Sequence changes in a minibinder against the putative phosphoesterase GTNG_0743

Target, GTNG_0743 from Geobacillus thermodenitrificans: MKYGIVLFPSKCIQDFANSYRKRYDSHYALIPPHITLKYPFEANEGQLKEMTKELHRIAAETPPIPIKVTKFSSFYPTSNIIYLKVEQNDVLKHLHEQLHSGLFAGKPEFAFVPHITIGRDLPGAEYADVYSQVKLQHVHFEETIDRFHLLYQLENGSWTVYDTFVVGGKETV

Starting binder, 65 residues: SVEQIVEFLAEQGYSEELAQKILEGANSDDPEENLHTIFRILKEMLSKKQYESVLEEFRRYIYWQ

Here is the predicted structure of the unmutated complex.
Amino acid sequence: MKYGIVLFPSKCIQDFANSYRKRYDSHYALIPPHITLKYPFEANEGQLKEMTKELHRIAAETPPIPIKVTKFSSFYPTSNIIYLKVEQNDVLKHLHEQLHSGLFAGKPEFAFVPHITIGRDLPGAEYADVYSQVKLQHVHFEETIDRFHLLYQLENGSWTVYDTFVVGGKETV
Amino acid sequence: SVEQIVEFLAEQGYSEELAQKILEGANSDDPEENLHTIFRILKEMLSKKQYESVLEEFRRYIYWQ
């Protein structure tokens, strides 16, 4: 069974992303707008049970998760994906590190670049046209997210929530 | 991290001059900015064939959904 770990941003950000994703993202119907924390991995039932315990522990230690969306960007030349840039911060960085340590250790990654994909699998000419149009637009969203989600992939390729982990974020004033 | 990328390039046999340029140029707290700087430097310093080879390797270690 394939699993992944994501953040879902607010409806405001999702609606904005979907206004582009509907036309430009081949995965529009498979998964809602999201920020990927851990890309797909395989796990059996025993592994999943232990992973779920650890995810609850990670969530309990995680403060509220800041999300700041600041522009359209693209990771050309490694891919022609167009995305909304999510600014890196210490909370996201630490959460990503925990999701790639211990039980979650796996293939190394050269970089964690938080983002929300809005365009995928575009032919080269269409990619160039869309990116040139969006890269000049002003984008600014700020919010705090209080949970992350473990997803699993159905046989039809769509992703659905397996479990949700509310961050502990003990804020005392 | 930039350090991991530099170590990877060194293991592939690329020059210390390339590594030094990358370390000097990719010093932002923003990982996206650092990647864009690294690709610019690679394109400037490598042959077309070398550049395409490095890009193919990077796709194994930079994941997009």
């Amino acid at each position: 069974m394939k699993y992944g770990i994501v953040l879902f941003p607010s409806k405001c950000i999702q609606d904005f992303a979907n206004s582009y994703r509907k036309r430009y993202d081949s995965h529009y119907a498979l998964i809602p707008p999201h920020i990927t924390l851990k890309y797909p991995f395989e796990a059996n039932e025993g592994q999943l049970k232990e992973m779920t315990k650890e995810l609850h522990r990670i969530a309990a230690e995680t403060p509220p998760i800041p999300i700041k969306v600041t522009k359209f960007s693209s990771f050309y030349p490694t891919s022609n994906i167009i995305y909304l840039k999510v600014e890196q911060n210490d909370v996201l960085k630490h959460l990503h590190e925990q999701l790639h340590s211990g039980l979650f250790a796996g293939k190394p990654e050269f970089a964690f670049v938080p983002h929300i994909t809005i365009g995928r699998d575009l032919p080269g000419a269409e990619y160039a046209d869309v990116y040139s149009q969006v890269k000049l637009q002003h984008v600014h969203f700020e919010e705090t997210i209080d949970r992350f989600h473990l997803l699993y992939q159905l046989e039809n390729g769509s992703w659905t929530v397996y479990d949700t982990f509310v961050v502990g974020g003990k804020e005392t004033v | 991290s930039v350090e991991q990328i530099v170590e990877f390039l060194a293991e592939q046999g690329y020059s210390e001059e390339l590594a030094q340029k990358i370390l000097e140029g990719a010093n932002s707290d923003d990982p996206e900015e650092n990647l864009h700087t690294i690709f610019r430097i690679l394109k400037e310093m490598l042959s077309k064939k070398q550049y395409e080879s490095v890009l193919e390797e990077f796709r194994r270690y930079i994941y997009w959904q």

In the starting model, binder helices 1 and 4 gathered around target Phe110. Helix 3 lay against target Phe75, Pro77 and Thr78, with binder Glu32 beside target Lys71 and Lys85, and the binder's C-terminal tail ran past target Tyr39. All structures and binding effects were computed, and experiments might show something different. Each variant was made from the current lead, initially the starting binder, and its changes were carried forward only where stated.

Variant 1. L42A, Y61R and Y63S together left predicted binding essentially unchanged. Binder Arg61 kept the backbone hydrogen bond to target Phe110 but lay near the like-charged Lys107. Binder Ser63 hydrogen bonded to target Glu109, against which the tyrosine had rested. Position 42 had no lasting target contact before or after.

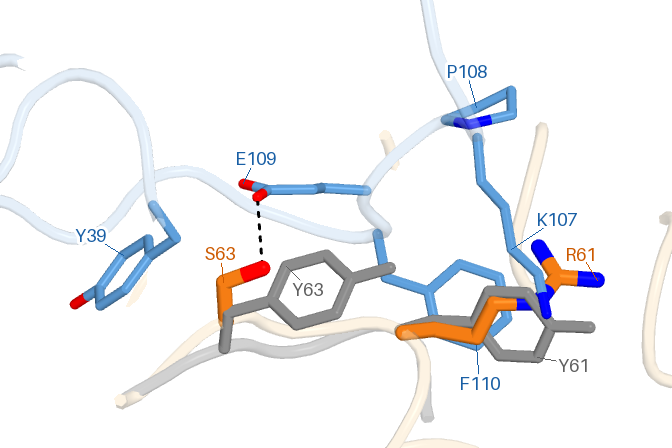
Y61R and Y63S with target Tyr39, Lys107, Glu109 and Phe110, showing old side chains in gray, new ones in orange and target residues in blue. Each close-up shows one of several predicted models, with close polar atoms joined by dashes; only those that persist from model to model count as bonds in the text.

Variant 2. Y61R alone improved predicted binding and was carried forward. Where the tyrosine in helix 4 had leaned on target Pro108, arginine hydrogen bonded to that residue's backbone while preserving the Phe110 contacts. A long, flexible donor probably suits this loop, whose backbone can accept a hydrogen bond.

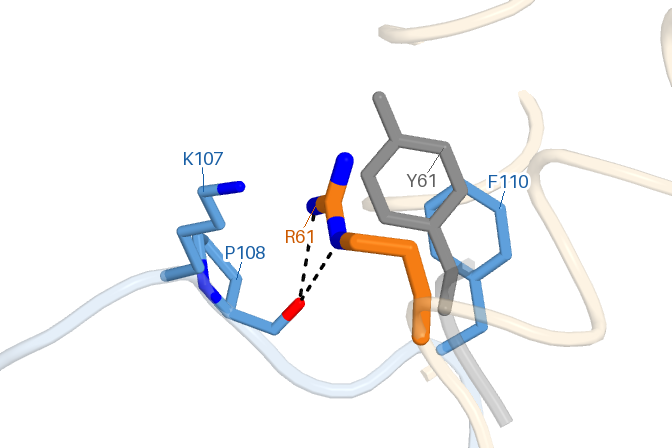
Y61R with target Lys107, Pro108 and Phe110.

Variant 3. E7K, W64I and Q65Y probably reduced predicted binding. In the current lead, binder Trp64 covered a broad patch and hydrogen bonded to target Thr78, whereas isoleucine reached only target Phe75 and Ile81. Binder Tyr65 added packing around target Pro40 but lost the bond to Arg120, and position 7 stayed off the interface. No single cause was isolated.

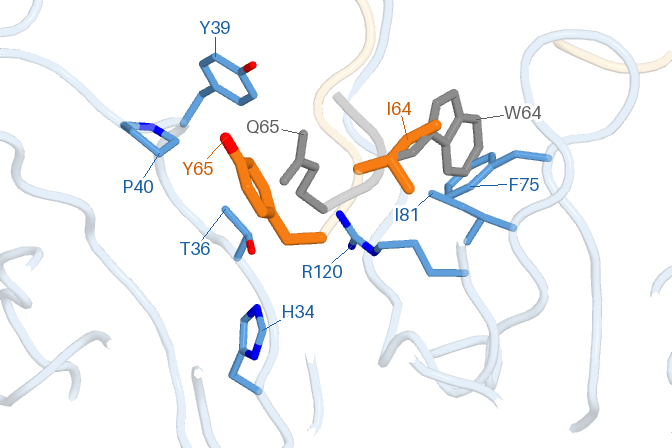
Q65Y and W64I with target Tyr39, Pro40, Phe75, Ile81 and Arg120.

Variant 4. The combination of E32D, W64I and Q65Y was computed to be unfavorable. The binder could not be placed reliably. Its Glu32 had formed a salt bridge with target Lys85 and hydrogen bonds with Ser73 and Tyr83. Since the same tail changes had allowed a defined complex in variant 3, the shorter reach of aspartate was a plausible cause.

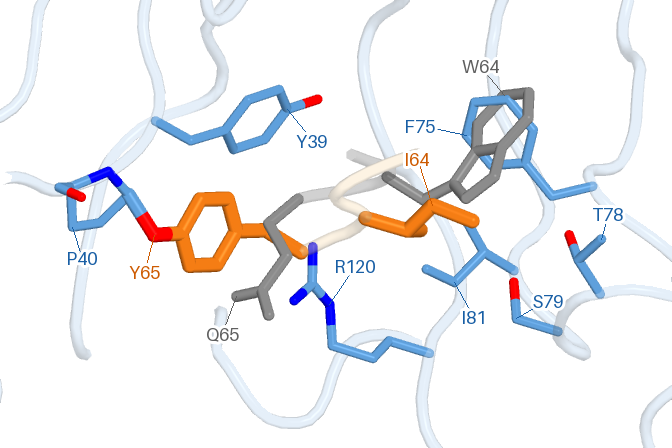
W64I and Q65Y with target Tyr39, Phe75, Thr78 and Ile81.

Variant 5. With Q4L, W64I and Q65Y, predicted binding stayed about level. Leu4 in binder helix 1 settled against target Pro108 and Phe110, which glutamine had only grazed. Binder Ile64 again covered less than tryptophan, while Tyr65 reached target Pro40 and Trp159. Gains and losses may have offset each other.

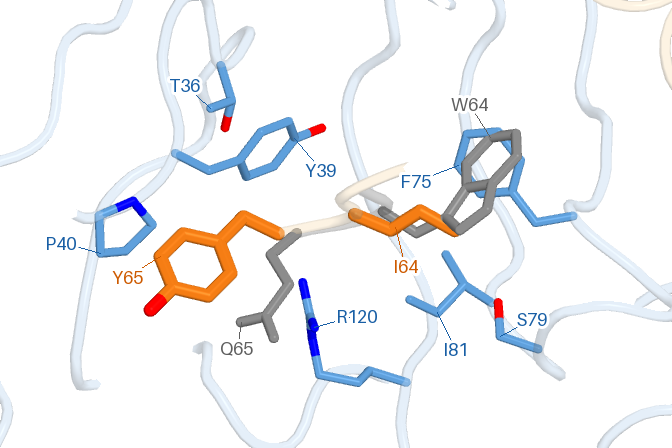
W64I and Q65Y with target Tyr39, Pro40, Phe75 and Ile81.

Variant 6. Q65Y by itself made no clear difference to predicted binding. The ring met target His27, Pro40 and Trp159, with a hydrogen bond to the last, but glutamine's bonds to target Tyr39 and Arg120 disappeared. This looked like an even exchange.

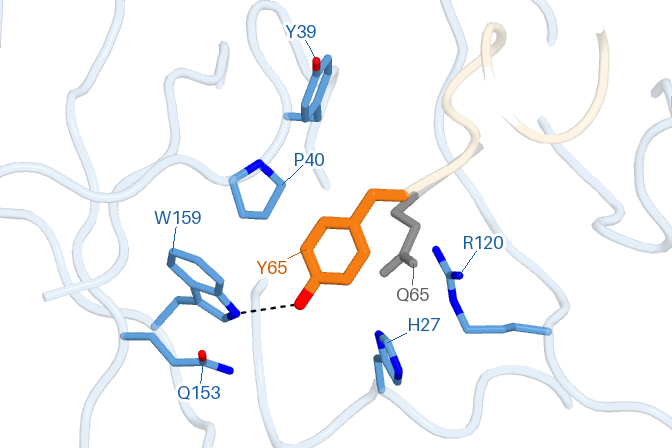
Q65Y with target His27, Tyr39, Pro40, Arg120 and Trp159.

Variant 7. Q4L, H36Q and Y63S were computed to be neutral as a group. Binder Leu4 rested on target Pro108, while Gln36 in helix 3 gave up histidine's contact with target Phe75. Binder Ser63 kept its hold on target Tyr39 and hydrogen bonded to Glu109, suggesting that a small polar residue could stand in for the ring.

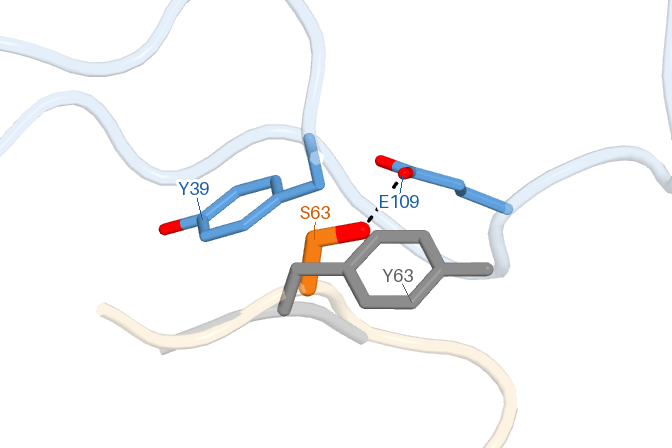
Y63S with target Tyr39 and Glu109.

Variant 8. Y63K reduced predicted binding. Lysine maintained the contacts with target Tyr39 but lost the packing against Glu109 and, despite its opposite charge, formed no salt bridge there. Binder Arg61 also lost its bond to target Pro108, so part of the cost may have been indirect.

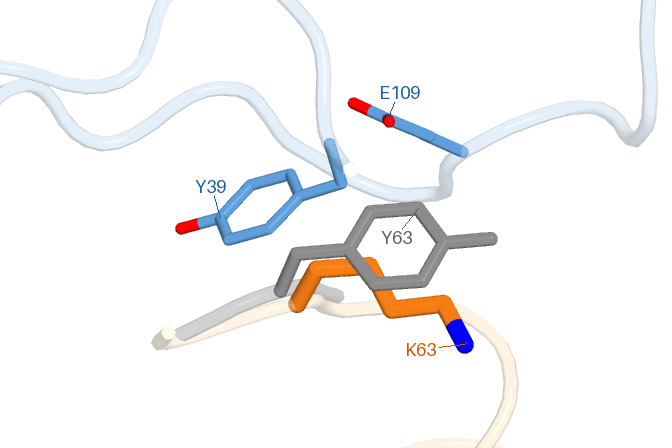
Y63K with target Tyr39 and Glu109.

Variant 9. F39Y, E56K and W64I were computed to be favorable, and all three entered the current lead. Binder Tyr39 in helix 3 stayed on target Pro77 and Thr78 but left Phe75. Position 56 made no persistent contact, and binder Ile64 retained only target Phe75 and Ile81 from tryptophan's patch. These contacts did not explain the gain, and no change could be credited alone.

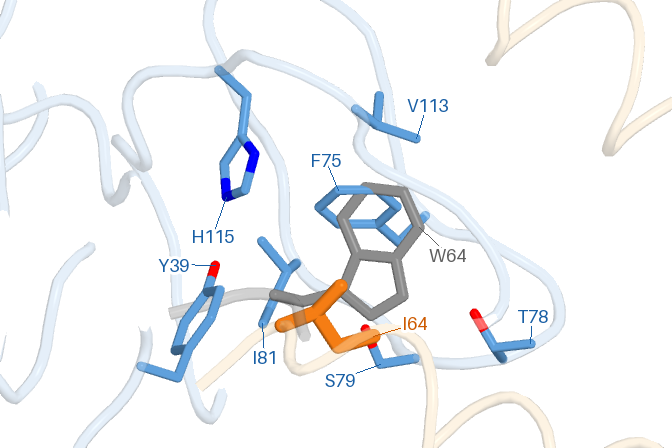
W64I with target Phe75, Thr78, Ile81, Val113 and His115.

Variant 10. E32W greatly reduced predicted binding. No dependable bound arrangement emerged. The glutamate had paired with target Lys71 and Lys85 and hydrogen bonded to Ser73 and Tyr83, a polar network that a bulky, uncharged ring presumably could not sustain.

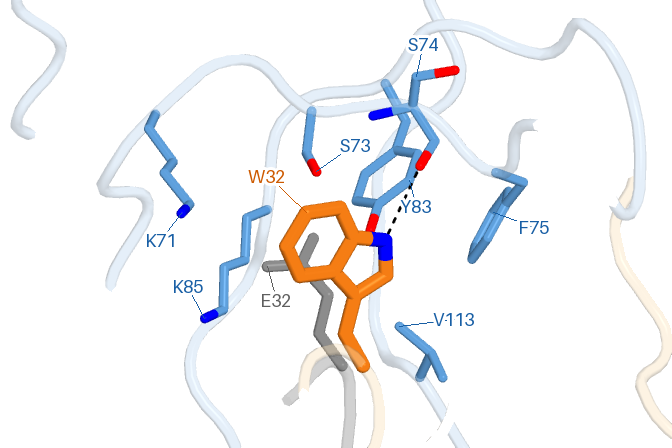
E32W with target Lys71, Ser73, Tyr83 and Lys85.

Variant 11. E32D, R61F and Y63E were computed to be strongly unfavorable. The binder's placement became uncertain, so new contacts could not be read. The changes shortened the acid facing target Lys71 and Lys85, removed the likely donor to Pro108 and put an acid at a position that had touched Glu109. Any of these could have contributed.

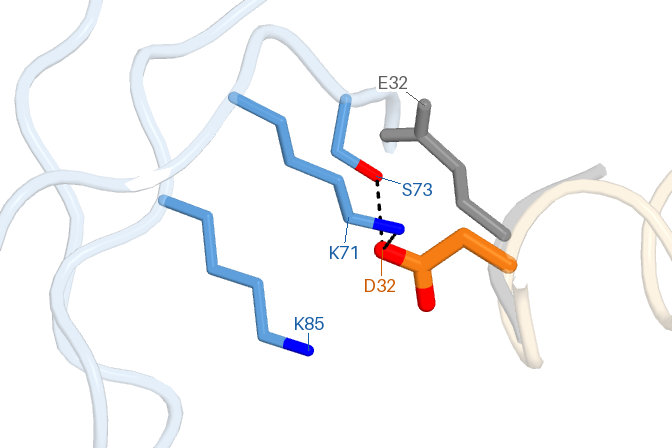
E32D with target Lys71, Ser73 and Lys85, the old binder overlaid on the new pose.

Variant 12. Q65Y, made in the updated lead, left predicted binding unchanged. Tyrosine kept the backbone hydrogen bond to target Arg120 and added packing against target Tyr39 and Pro40. However, binder Tyr63 traded its bond to target Tyr39 for one to Thr36 and left Glu109, possibly cancelling any benefit.

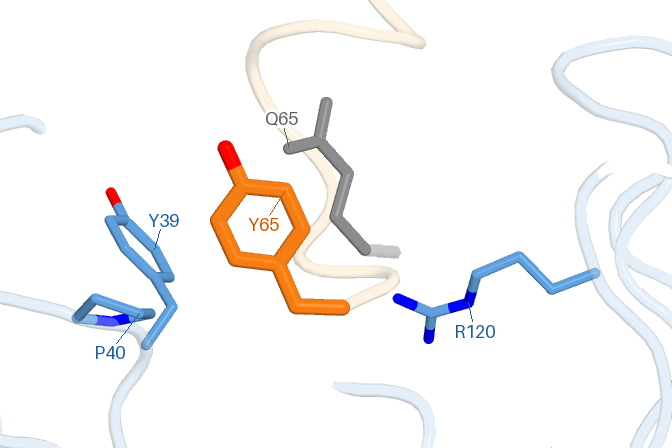
Q65Y with target Tyr39, Pro40 and Arg120.

Variant 13. After I64D, predicted binding was about the same. Aspartate lost isoleucine's contacts with target Phe75 and Ile81 and found no stable partner. Binder Tyr63 shifted onto target Phe75 and bonded to the Thr78 backbone, which suggested that the tail could rearrange to compensate.

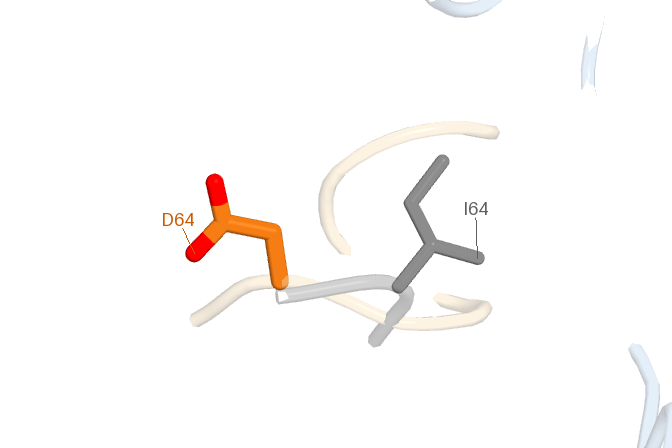
I64D, with the old binder overlaid on the new pose and no target residue near enough to draw.

Variant 14. R61F was computed to be unfavorable. Phenylalanine still lay against target Phe110, but the hydrogen bonds to the Pro108 and Phe110 backbones were gone, as was the contact with Lys107. Together with variant 2, this implied that aromatic packing could not replace arginine's hydrogen bonding.

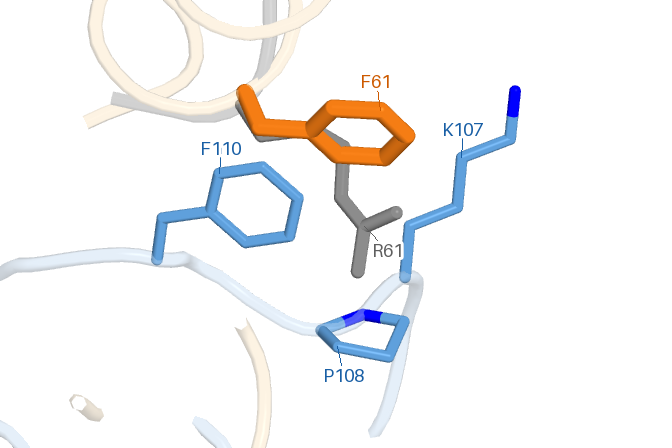
R61F with target Lys107, Pro108 and Phe110.

Variant 15. L55V in helix 4 reduced predicted binding. Both side chains touched target Pro77, so the local contacts offered no explanation. Elsewhere, binder Glu32 lost its salt bridge to target Lys71 and binder Ser1 its backbone bond to target Glu109. The shorter valine may have altered how the binder was seated.

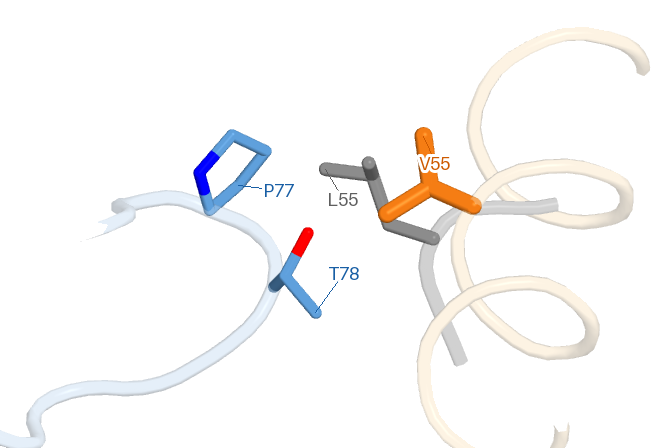
L55V with target Pro77 and Thr78.

Variant 16. R61F, Y63D and I64W sharply reduced predicted binding. Binder Phe61 again lacked the hydrogen bonds to the target loop, and Asp63 moved from target Tyr39 and Glu109 to Ser79 and Ile81. The restored binder Trp64 only brushed target Tyr39, so a residue's earlier contacts did not necessarily return among different neighbors.

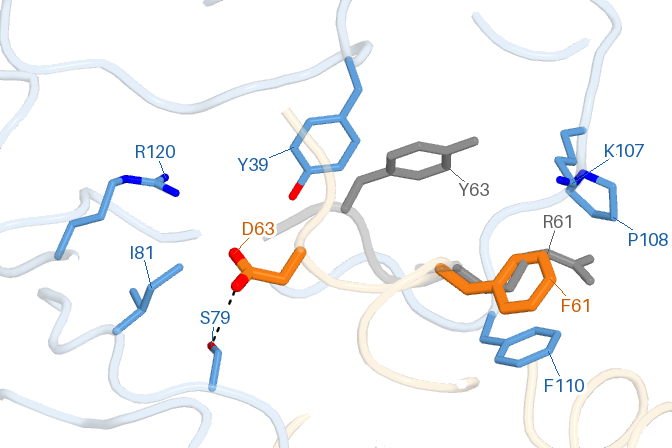
R61F and Y63D with target Tyr39, Ser79, Ile81, Lys107 and Phe110.

Variant 17. Together, S1L, R59S and R61L were computed to be highly unfavorable. The model found no convincing placement for the binder. Each original residue had hydrogen bonded to target backbone: Ser1 at Glu109 and Phe110, Arg59 at Thr78, and Arg61 at Pro108 and Phe110. Disturbing these bonds probably mattered, although their shares could not be separated.

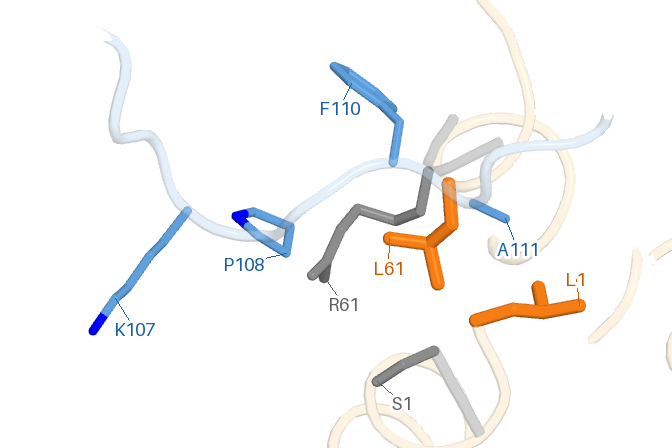
R61L and S1L with target Lys107, Pro108, Phe110 and Ala111.

Variant 18. With Y39H, Y51Q and R61I, predicted binding was greatly reduced. Binder His39 gained hydrogen bonds to target Thr78 and the Tyr76 backbone, while position 51 lost a marginal contact with target Pro77. Binder Ile61 held target Phe110 but lacked the Pro108 bond, a possible contributor in light of variant 14.

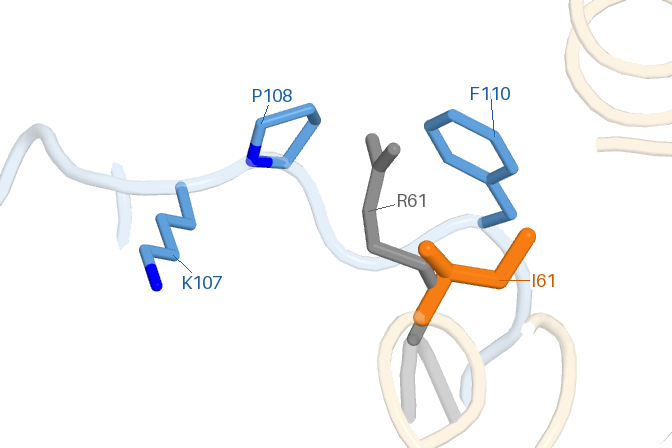
R61I with target Lys107, Pro108 and Phe110.

Variant 19. Q65W greatly improved predicted binding and was kept. The terminal glutamine had offered only a backbone hydrogen bond to target Arg120. Tryptophan retained it, added one to target His34, and nestled among target Gly4, Val6, Ile31, Thr36, Tyr39, Pro40, Leu151 and Trp159. Its larger ring apparently filled a mostly nonpolar pocket that tyrosine had only partly reached.

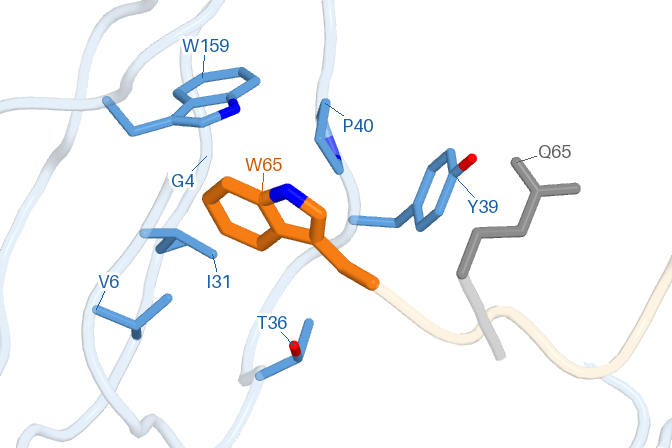
Q65W with target Gly4, Val6, Ile31, Thr36, Tyr39, Pro40 and Trp159.

Variant 19 was the best design overall. It carried F39Y, E56K, Y61R, W64I and Q65W, its interface was modelled with confidence, and its predicted binding was greatly improved over the start.

Final binder: SVEQIVEFLAEQGYSEELAQKILEGANSDDPEENLHTIYRILKEMLSKKQYESVLKEFRRRIYIW

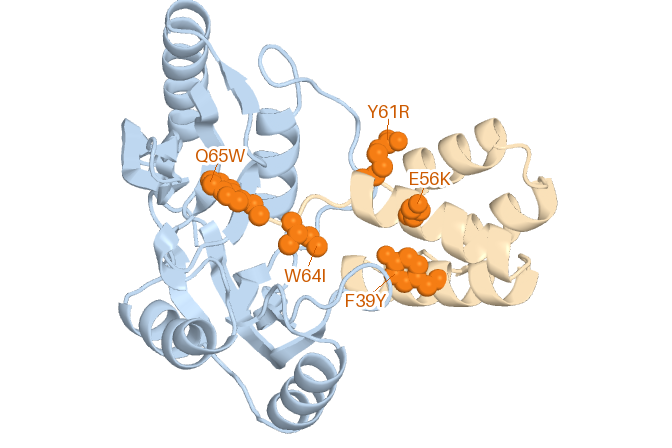
The final complex, with the target in pale blue, the binder in pale orange and side chains differing from the start as orange spheres.

The predictions favored tryptophan at binder position 65, reaching target Val6, Leu151 and Trp159; arginine at 61, bonding to the backbone of the Pro108 to Phe110 loop; and glutamate at 32, engaging target Lys71, Lys85, Ser73 and Tyr83. Leucine was preferred to valine at binder position 55. Binder Ile5, Phe8 and Phe58 supplied nonpolar packing around target Phe110, although they were never varied. Position 64 was more permissive, accepting aspartate in place of isoleucine.

The predictions argued against tryptophan at binder position 32, phenylalanine or tyrosine at 61, and lysine at 63. Aspartate at 32, aliphatic residues at 61 and acids at 63 also appeared best avoided, though they were tested only alongside other changes.